Researcher: The target is a tectonin domain-containing protein from Burkholderia ubonensis, possibly just one domain of it.

Target sequence: MSTGTSWVELPGAANDIGVGSDGSVWVTDTNKVGGGFGIYRWNGTGWDNVSGGAVNISVSPNGLPWVVNSEGAIYRRA

Starting antibody Fv: VH: QVQLVQSGAEVKKPGSSVKVSCKASGYSIKDFIMHWVRQAPGQGLEWIGWIDPLDGDTEYNEKFKGKATITADESTNTAYMELSSLRSEDTAVYYCARQDYHREFDYWGQGTLVTVSS VL: DIQMTQSPSTLSASVGDRVTITCRSSQSVTSGFGHNLLEWYQQKPGKAPKLLIYKASKLQSGVPARFSGSGSGTEFTLTISSLQPDDFATYYCFQSRSSPFTFGQGTKVEVK

Here is the predicted structure of the unmutated complex.
Amino acid sequence: MSTGTSWVELPGAANDIGVGSDGSVWVTDTNKVGGGFGIYRWNGTGWDNVSGGAVNISVSPNGLPWVVNSEGAIYRRA
Amino acid sequence: QVQLVQSGAEVKKPGSSVKVSCKASGYSIKDFIMHWVRQAPGQGLEWIGWIDPLDGDTEYNEKFKGKATITADESTNTAYMELSSLRSEDTAVYYCARQDYHREFDYWGQGTLVTVSS
Amino acid sequence: DIQMTQSPSTLSASVGDRVTITCRSSQSVTSGFGHNLLEWYQQKPGKAPKLLIYKASKLQSGVPARFSGSGSGTEFTLTISSLQPDDFATYYCFQSRSSPFTFGQGTKVEVK
């Protein structure tokens, strides 16, 4: 996470990332699951694996993600 | 309830082919990757490959490239594995297994014995 | 390729014993996100394998609490705290960190 004058590396390797206005961080990892890649949410000290697979992710202001899967289907987390 | 039901045992001659089916119920196969695993008599487990039935993407253990072909039919909720140019060394029980989002095999088919003998 | 080596290959035990099986990988099975992509499966003769432990230490739903897993990186342990008659079986570790995905050779737990 950037501090404005330097970069801080977080653990993990991701294909895509989204950040909500509440500071929520969601990523797709590089490991294949059904419909794309695994989905993870930052919990402050590590990453929580959540259900689903995606190839792209974006996070709304409420902190929940929208994803596109490998077929191009659009999902949002509610 | 999630269930994977495989086709029945097969006895085949060397040089022929076999197609094993794995019919899913209780979920749509397009939502999960399906793996195939084999177990030769008295031996351990060996990973063959996987398919994502959503888009047809596959990956194979290099050992089985050219031997195994994994396909899926979303309309019948069924995955398939075809083994070509059968040899006696291909005698094994073949399992299908569903991968969940933790990448674990949470459900397995009952196994299909393929016996290759002259 | 990641090689998975279990020890022992065969283990004789009595009901009530504490049983420990180890699995070593030739390379780390830890994902970039800190999850160990290591599972333990139980298999009885004529049956499909059954998932016991995932991510090295997480107990699958419906699996008795006497089963536990531990370890990280390249060394992992399956423990049965008090062996029951139903636990005589063959146990496999498995990694999905890197293709080809590989199983350990198995550990047969048999009655003493």

Modeller: All structures and binding changes here are computed predictions rather than measurements.

Researcher: Numbering each chain sequentially, VH Asp52 and Asp57 both form salt bridges with target Lys32, and Asp52 hydrogen-bonds to the target's Gly35 backbone. Do Asp52→Ser and Asp57→Asn make a better or worse binder?

Modeller: A far worse one, with no reliable pose predicted. Removing both negative charges probably leaves the lysine poorly compensated. The starting design remains the baseline.

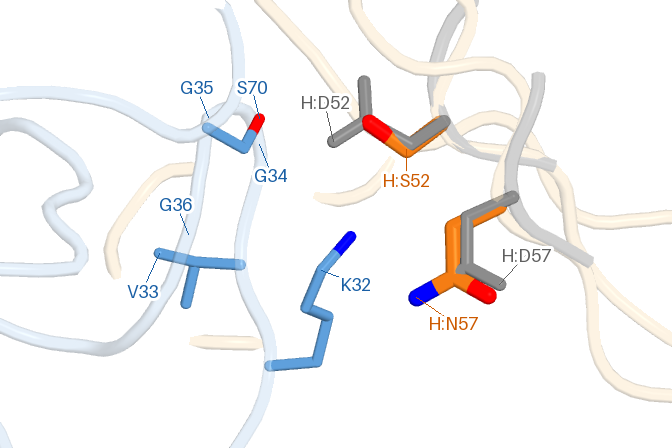
VH Asp52→Ser and Asp57→Asn overlaid on the earlier pose near target Lys32, with old side chains gray, new ones orange and target residues blue. The close-ups each come from a single predicted structure, whose polar contacts are dashed; some don't hold up in repeat predictions, and the text doesn't count them.

Researcher: VH Leu54 contacts target Glu71, while VH Arg103 touches target Asn31 and hydrogen-bonds to the Lys32 backbone. Where does a design with Leu54→Ile and Arg103→Tyr land?

Modeller: Above the baseline in the predictions, so both carry forward. Ile54 keeps its contact. Tyr103 hydrogen-bonds to target Asp29 and Tyr40 and lies against Asn31 and Val33. A ring with a polar tip plausibly suits this mixed surface, though neither mutation is isolated.

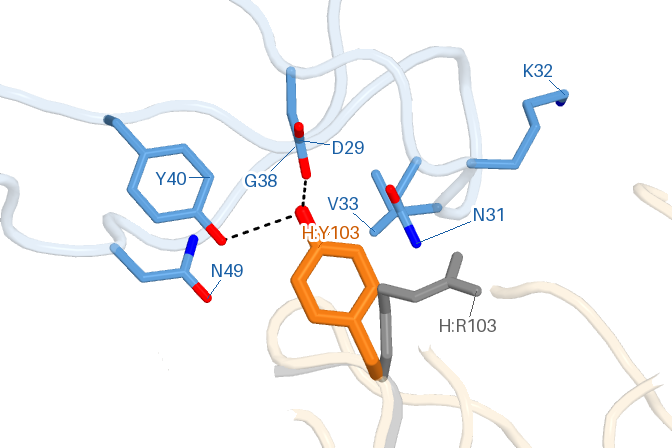
VH Arg103→Tyr beside target Asp29, Asn31, Val33 and Tyr40.

Researcher: VH Asp31 grazes target Gly34, and VL Gly32 shares a backbone hydrogen bond with target Gly12. Do Asp31→Lys and Gly32→Asn favour the complex?

Modeller: They are predicted to, and both join the baseline. VH Lys31 remains peripheral. VL Asn32 keeps the backbone bond, nestles against target Gly12 and Ala13, and hydrogen-bonds to Thr30, which may contribute.

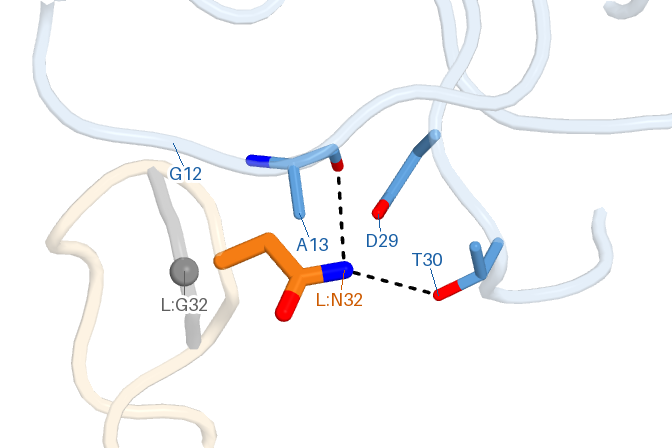
VL Gly32→Asn beside target Gly12, Ala13 and Thr30.

Researcher: VH Trp50 rests against target Lys32, and VH Tyr101 against target Val33, Gly34, Ser51 and Gly52. Would binding suffer with Trp50→Ile and Tyr101→Phe?

Modeller: Yes, predicted binding suffers badly. Phe101 keeps the same neighbours, but Ile50 loses the target and VH Asp52 loses its salt bridge. The broad tryptophan ring may hold the lysine in position for that bridge.

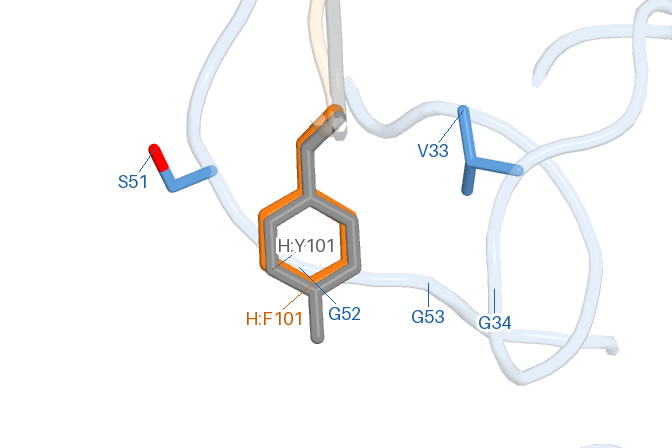
VH Tyr101→Phe beside target Val33, Gly34, Ser51 and Gly52.

Researcher: VH Ile33 covers target Lys32, Val33 and Gly34, while VH Asp55 now only brushes target Ser70. Is a design with Ile33→Pro and Asp55→Thr tighter or looser?

Modeller: Predicted to be far looser, without a trustworthy pose. Proline could distort the backbone at a central contact, but the threonine may share the blame.

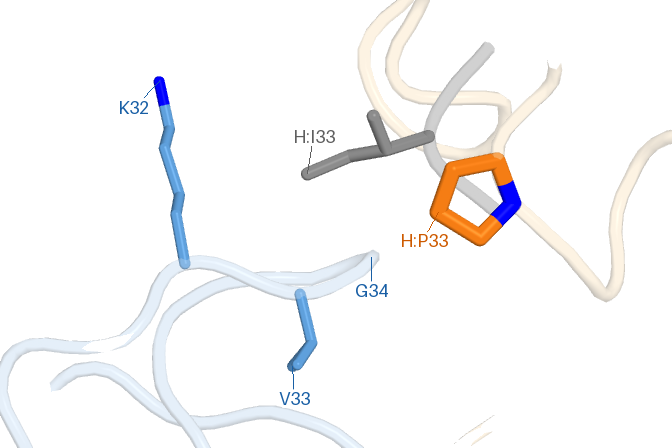
VH Ile33→Pro beside target Lys32, Val33 and Gly34.

Researcher: VH Ile54 touches target Gly35 and Glu71. VH Asp100 skims target Val33, and VL Leu37 skims target Asn31. Does binding get better or worse with Ile54→Tyr, Asp100→Tyr and Leu37→Ile?

Modeller: Much worse, most likely, and the predicted pose is uncertain. Two added rings might crowd the interface, but there are no dependable contacts to check.

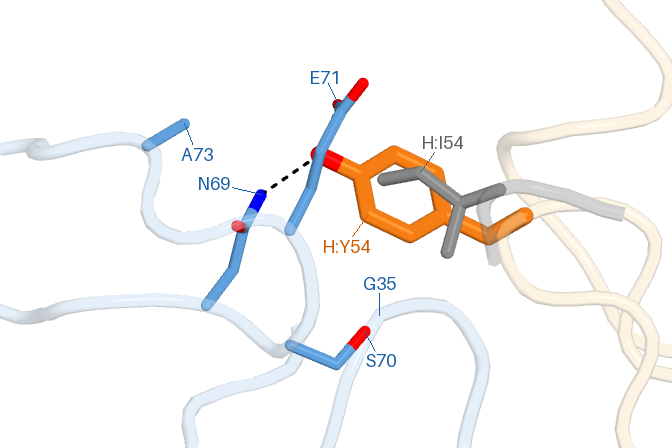
VH Ile54→Tyr beside target Gly35 and Glu71.

Researcher: VH Asp52 engages target Lys32, Gly34 and Gly35; VL Asn32 meets target Gly12, Ala13 and Thr30; VL Leu37 grazes target Asn31. Do Asp52→Glu, Asn32→Leu and Leu37→Tyr make a better binder?

Modeller: A much worse one is predicted, with no settled pose. Glutamate keeps the charge but may be too long to satisfy both lysine and backbone. Either VL mutation could also be responsible.

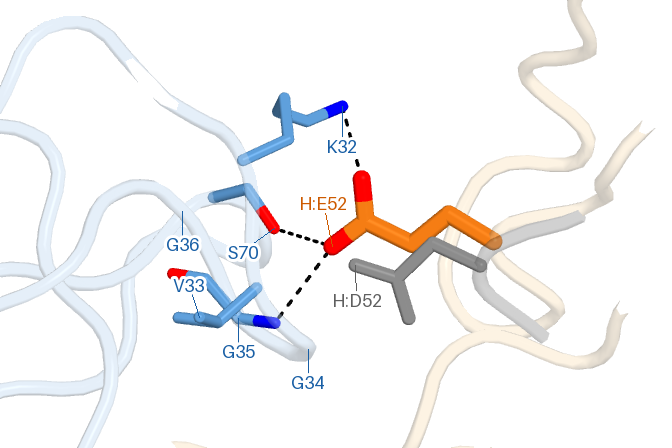
VH Asp52→Glu beside target Lys32, Gly34 and Gly35.

Researcher: VH Asp57 pairs with target Lys32, and VH Tyr103 hydrogen-bonds to target Asp29 and Tyr40. Where do Asp57→Leu and Tyr103→Trp put the design?

Modeller: Below the baseline, as modelled. Both new residues merely graze target Lys32, so the Asp57 salt bridge and tyrosine's contacts are gone. Tryptophan may be too large to sit where tyrosine does.

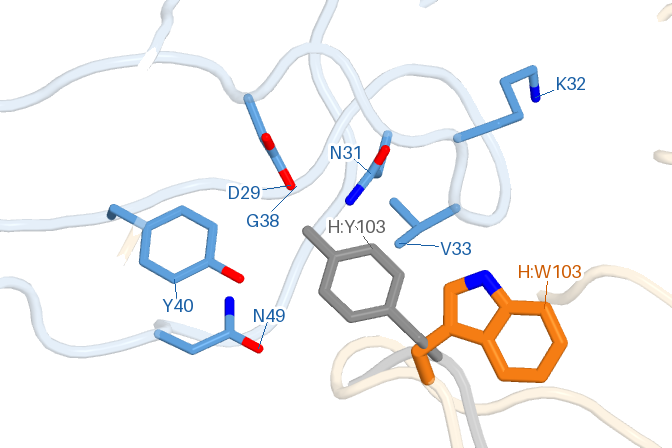
VH Tyr103→Trp beside target Asp29, Lys32 and Tyr40.

Researcher: VL Phe33 spans target Gly12, Ala13, Ala14, Val27, Asp29, Tyr40 and Trp47. Is the complex favoured by VL Phe33→Ala with VH Tyr103→Leu, at that same hydrogen-bonding position?

Modeller: It is strongly disfavoured in the prediction. Ala33 reaches only target Tyr40 and Trp47, and Leu103 only target Asn31. VH Asp57 and VL Lys55 also lose their polar links. Alanine probably leaves this largely hydrophobic patch underfilled.

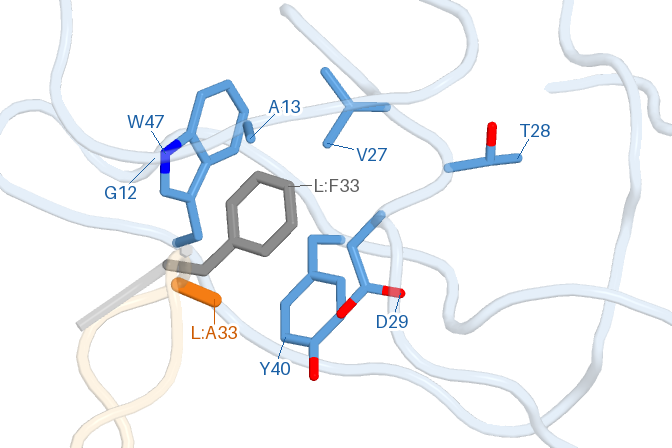
VL Phe33→Ala beside target Val27, Tyr40 and Trp47.

Researcher: VH Ile54 sits against target Gly35 and Glu71, VH Glu104 has no lasting contact, and VL Asn32 bonds to target Gly12 and Thr30. Would Ile54→Val, Glu104→Ile and Asn32→Gly hurt binding?

Modeller: No, predicted binding holds about steady, and the baseline stays. Val54 keeps its neighbours, Ile104 stays clear, and Gly32 retains only the backbone bond. VH Tyr103 loses its bond to target Tyr40, while small contacts appear elsewhere. The asparagine side chain therefore seems dispensable in this combination.

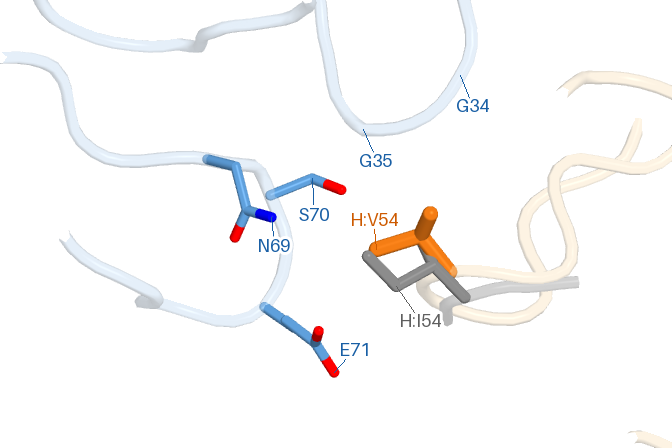
VH Ile54→Val beside target Gly35 and Glu71.

Researcher: Returning to the aspartates that pair with target Lys32, is a design with VH Asp52→Asn and Asp57→Ser tighter or looser?

Modeller: Far looser by prediction, with no credible pose. Asparagine roughly preserves aspartate's shape, which suggests that polar groups cannot replace charge around this lysine.

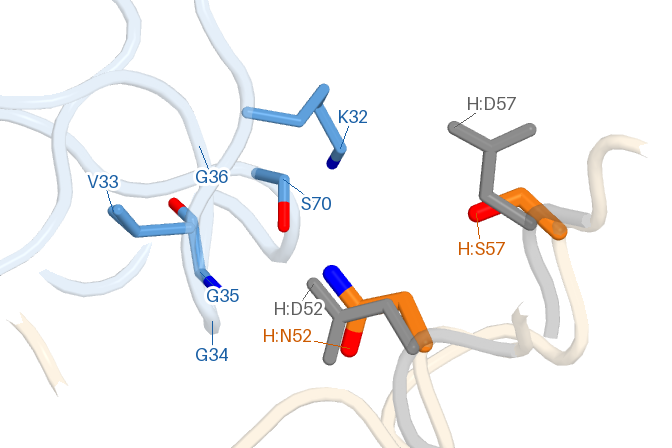
VH Asp52→Asn and Asp57→Ser overlaid on the earlier pose near target Lys32.

Researcher: VH Gln99 hydrogen-bonds to the backbone of target Lys32, whose side chain VH Asp52 holds. Does binding get better or worse with Asp52→Phe and Gln99→Glu?

Modeller: Most likely far worse; no convincing pose is predicted. Phenylalanine puts bulk where a salt bridge belongs, and glutamate lacks glutamine's hydrogen-bond donor. Adding an acid elsewhere apparently does not compensate.

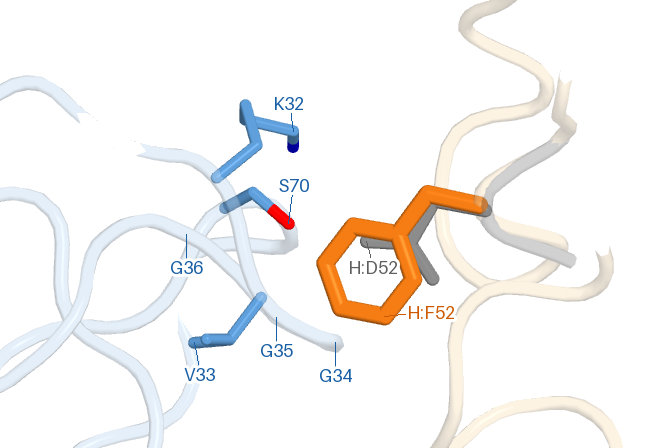
VH Asp52→Phe overlaid on the earlier pose near target Lys32 and Gly35.

Researcher: VH Ile54 contacts target Gly35 and Glu71, and VH Tyr103 contacts target Asp29, Asn31, Val33 and Tyr40. Do Ile54→Thr and Tyr103→His make a better or worse binder?

Modeller: Neither; it is predicted to be comparable, so the baseline stands. His103 touches only target Asn31. However, Thr54 adds a hydrogen bond to the target's Gly35 backbone, and VH Lys31 gains one to target Tyr75, possibly offsetting the losses.

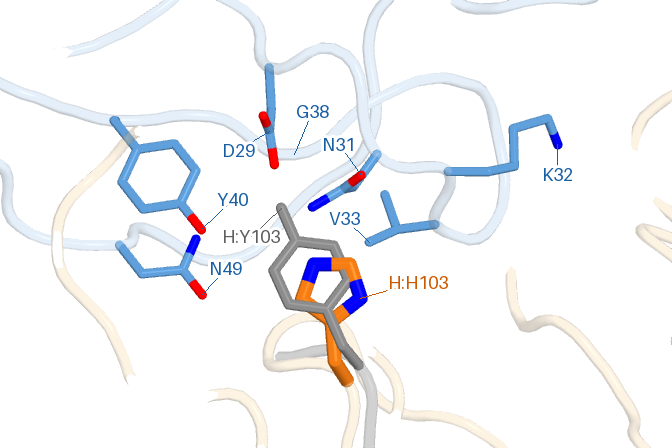
VH Tyr103→His beside target Asp29, Asn31 and Tyr40.

Researcher: VL Lys55 hydrogen-bonds to target Asn49, and VL Asn32 to target Gly12 and Thr30. Where do Asn32→Ser and Lys55→Phe land?

Modeller: Far below the baseline in the predictions. Ser32 keeps the backbone bond and trades target Thr30 for Ala13. Phe55 touches target Asn49 but cannot hydrogen-bond to it. Since the design with glycine at VL 32 holds steady, losing the lysine is the likelier cause.

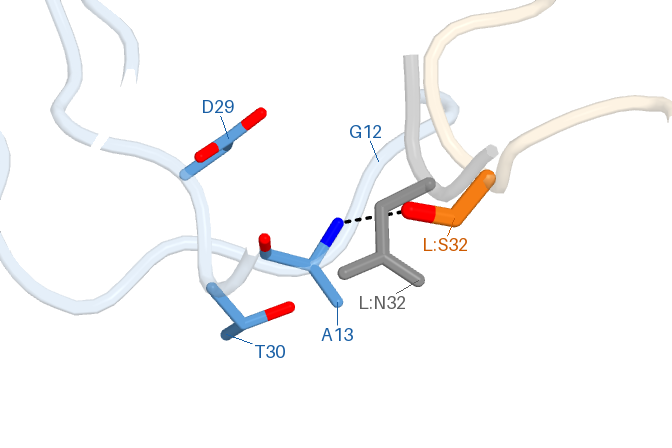
VL Asn32→Ser beside target Gly12, Ala13 and Thr30.

Researcher: VH Phe32 brushes target Gly34, VH Ile54 meets target Gly35 and Glu71, and VL Lys55 bonds to target Asn49. Do Phe32→Gln, Ile54→Tyr and Lys55→His favour the complex?

Modeller: They are predicted to disfavour it heavily. Gln32 stays marginal, Tyr54 adds target Gly34, and VH Tyr101 shifts its contacts. His55 loses the target, and VH His102 also loses its bond to target Asn49. Leaving that asparagine without either hydrogen bond may be costly.

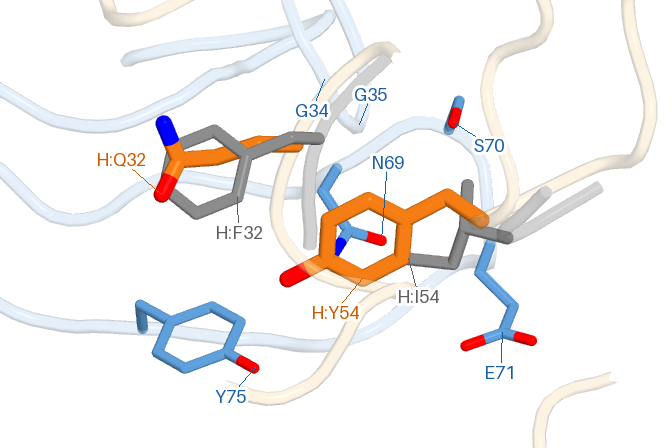
VH Ile54→Tyr and Phe32→Gln beside target Gly34, Gly35 and Glu71.

Researcher: VH Ile33 covers target Lys32 through Gly34, and VL Phe33 stretches from target Gly12 to the patch around Trp47. Would binding suffer with VH Ile33→Leu and VL Phe33→Leu?

Modeller: No, predicted binding improves, and both enter the baseline. VH Leu33 keeps its contacts. VL Leu33 retains target Val27, Asp29, Tyr40 and Trp47, while VL Asn32 moves its backbone bond to target Ala13 and VL Arg97 gains one with target Asn31. Leucine may fill the patch while letting the loop settle. VH Asp57 loses its salt bridge, so that bridge looks optional.

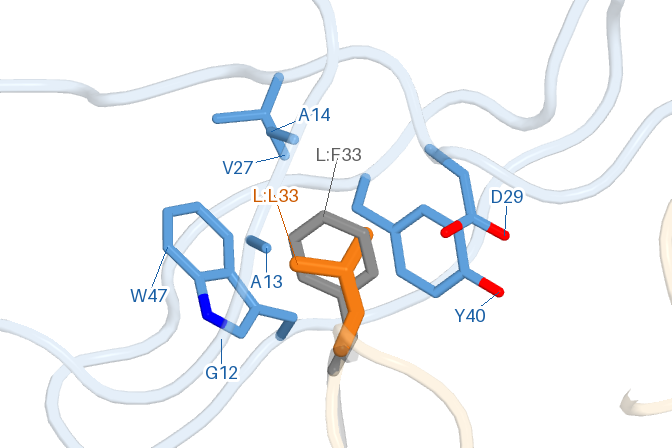
VL Phe33→Leu beside target Val27, Asp29, Tyr40 and Trp47.

Researcher: VH His102 hydrogen-bonds to target Asn49, VL Thr30 has no stable contact, and VL Ser31 grazes target Asn31. Is a design with His102→Tyr, Thr30→Leu and Ser31→Asn tighter or looser?

Modeller: Tighter, as predicted, making it the new baseline. Tyr102 lies along target Asn49, Val50 and Ser51, hydrogen-bonding to the Ser51 backbone. VL Asn31 hydrogen-bonds to target Asn31 and Tyr40, while VL Leu30 stays clear. The longer tyrosine and asparagine probably reach partners their predecessors miss, though their shares are unknown.

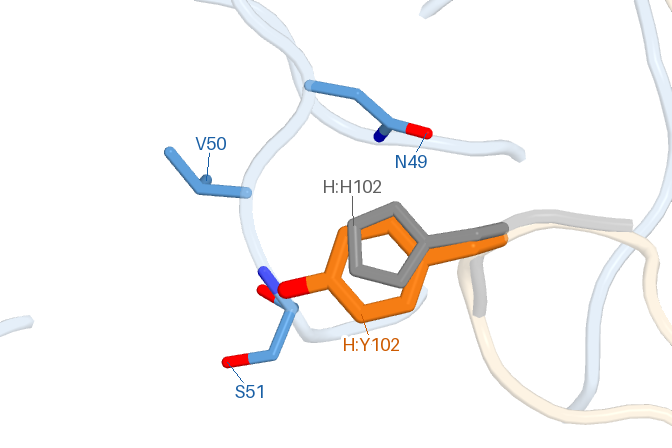
VH His102→Tyr beside target Asn49, Val50 and Ser51.

Researcher: VH Leu33 covers target Lys32 through Gly34, VH Tyr103 bonds to target Asp29 and Tyr40, and VL Lys55 to target Asn49. Does binding get better or worse with Leu33→Glu, Tyr103→Asp and Lys55→Phe?

Modeller: Far worse, most likely, with no dependable pose predicted. Glu33 puts charge into a packing site, Asp103 may repel target Asp29, and Phe55 cannot supply lysine's hydrogen bond.

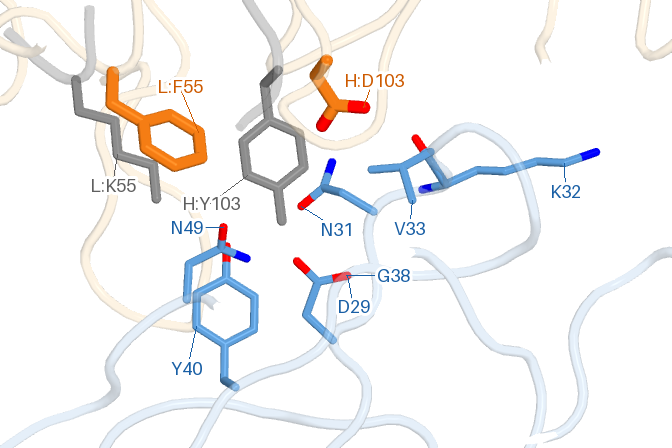
VH Tyr103→Asp and VL Lys55→Phe near target Asp29, Tyr40 and Asn49.

Researcher: Which design is best overall?

Modeller: The baseline carrying VH Asp31→Lys, Ile33→Leu, Leu54→Ile, His102→Tyr and Arg103→Tyr, with VL Thr30→Leu, Ser31→Asn, Gly32→Asn and Phe33→Leu. Its interface is confidently modelled, and it is predicted to bind far better than the start.

Final sequence: VH: QVQLVQSGAEVKKPGSSVKVSCKASGYSIKKFLMHWVRQAPGQGLEWIGWIDPIDGDTEYNEKFKGKATITADESTNTAYMELSSLRSEDTAVYYCARQDYYYEFDYWGQGTLVTVSS VL: DIQMTQSPSTLSASVGDRVTITCRSSQSVLNNLGHNLLEWYQQKPGKAPKLLIYKASKLQSGVPARFSGSGSGTEFTLTISSLQPDDFATYYCFQSRSSPFTFGQGTKVEVK

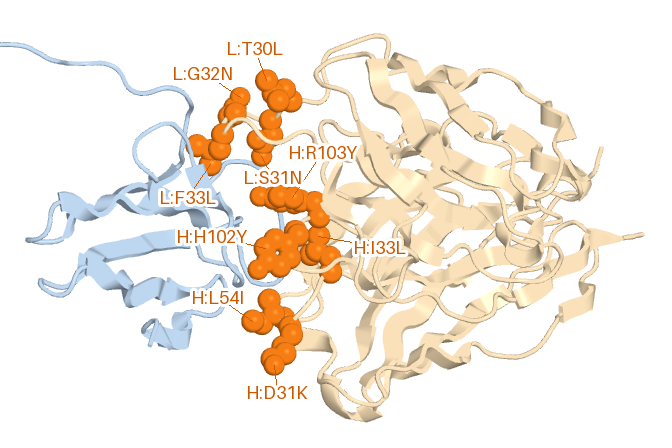
The final complex, with target pale blue, binder pale orange and side chains that differ from the start as orange spheres.

Researcher: What does this target want from a binder?

Modeller: The predictions favour surrounding target Lys32 with a short acid at VH 52, tryptophan at VH 50, an aliphatic side chain at VH 33 and glutamine at VH 99. Tyrosines at VH 101 to 103 cover the neighbouring surface, the latter two adding hydrogen bonds. VL 33 suits leucine against target Val27, Tyr40 and Trp47, with VL Asn31 and His35 supplying polar contacts nearby. Target Asn49 appears to want lysine at VL 55, while VH 54 accepts isoleucine, valine or threonine.

Designs fare poorly when they replace VH Asp52, VH Trp50 or VL Lys55, shrink VL 33 to alanine, put proline or acid at VH 33, or place tyrosine at VH 54. Those mutations always come with others, so each is a warning from the predictions rather than a proven rule.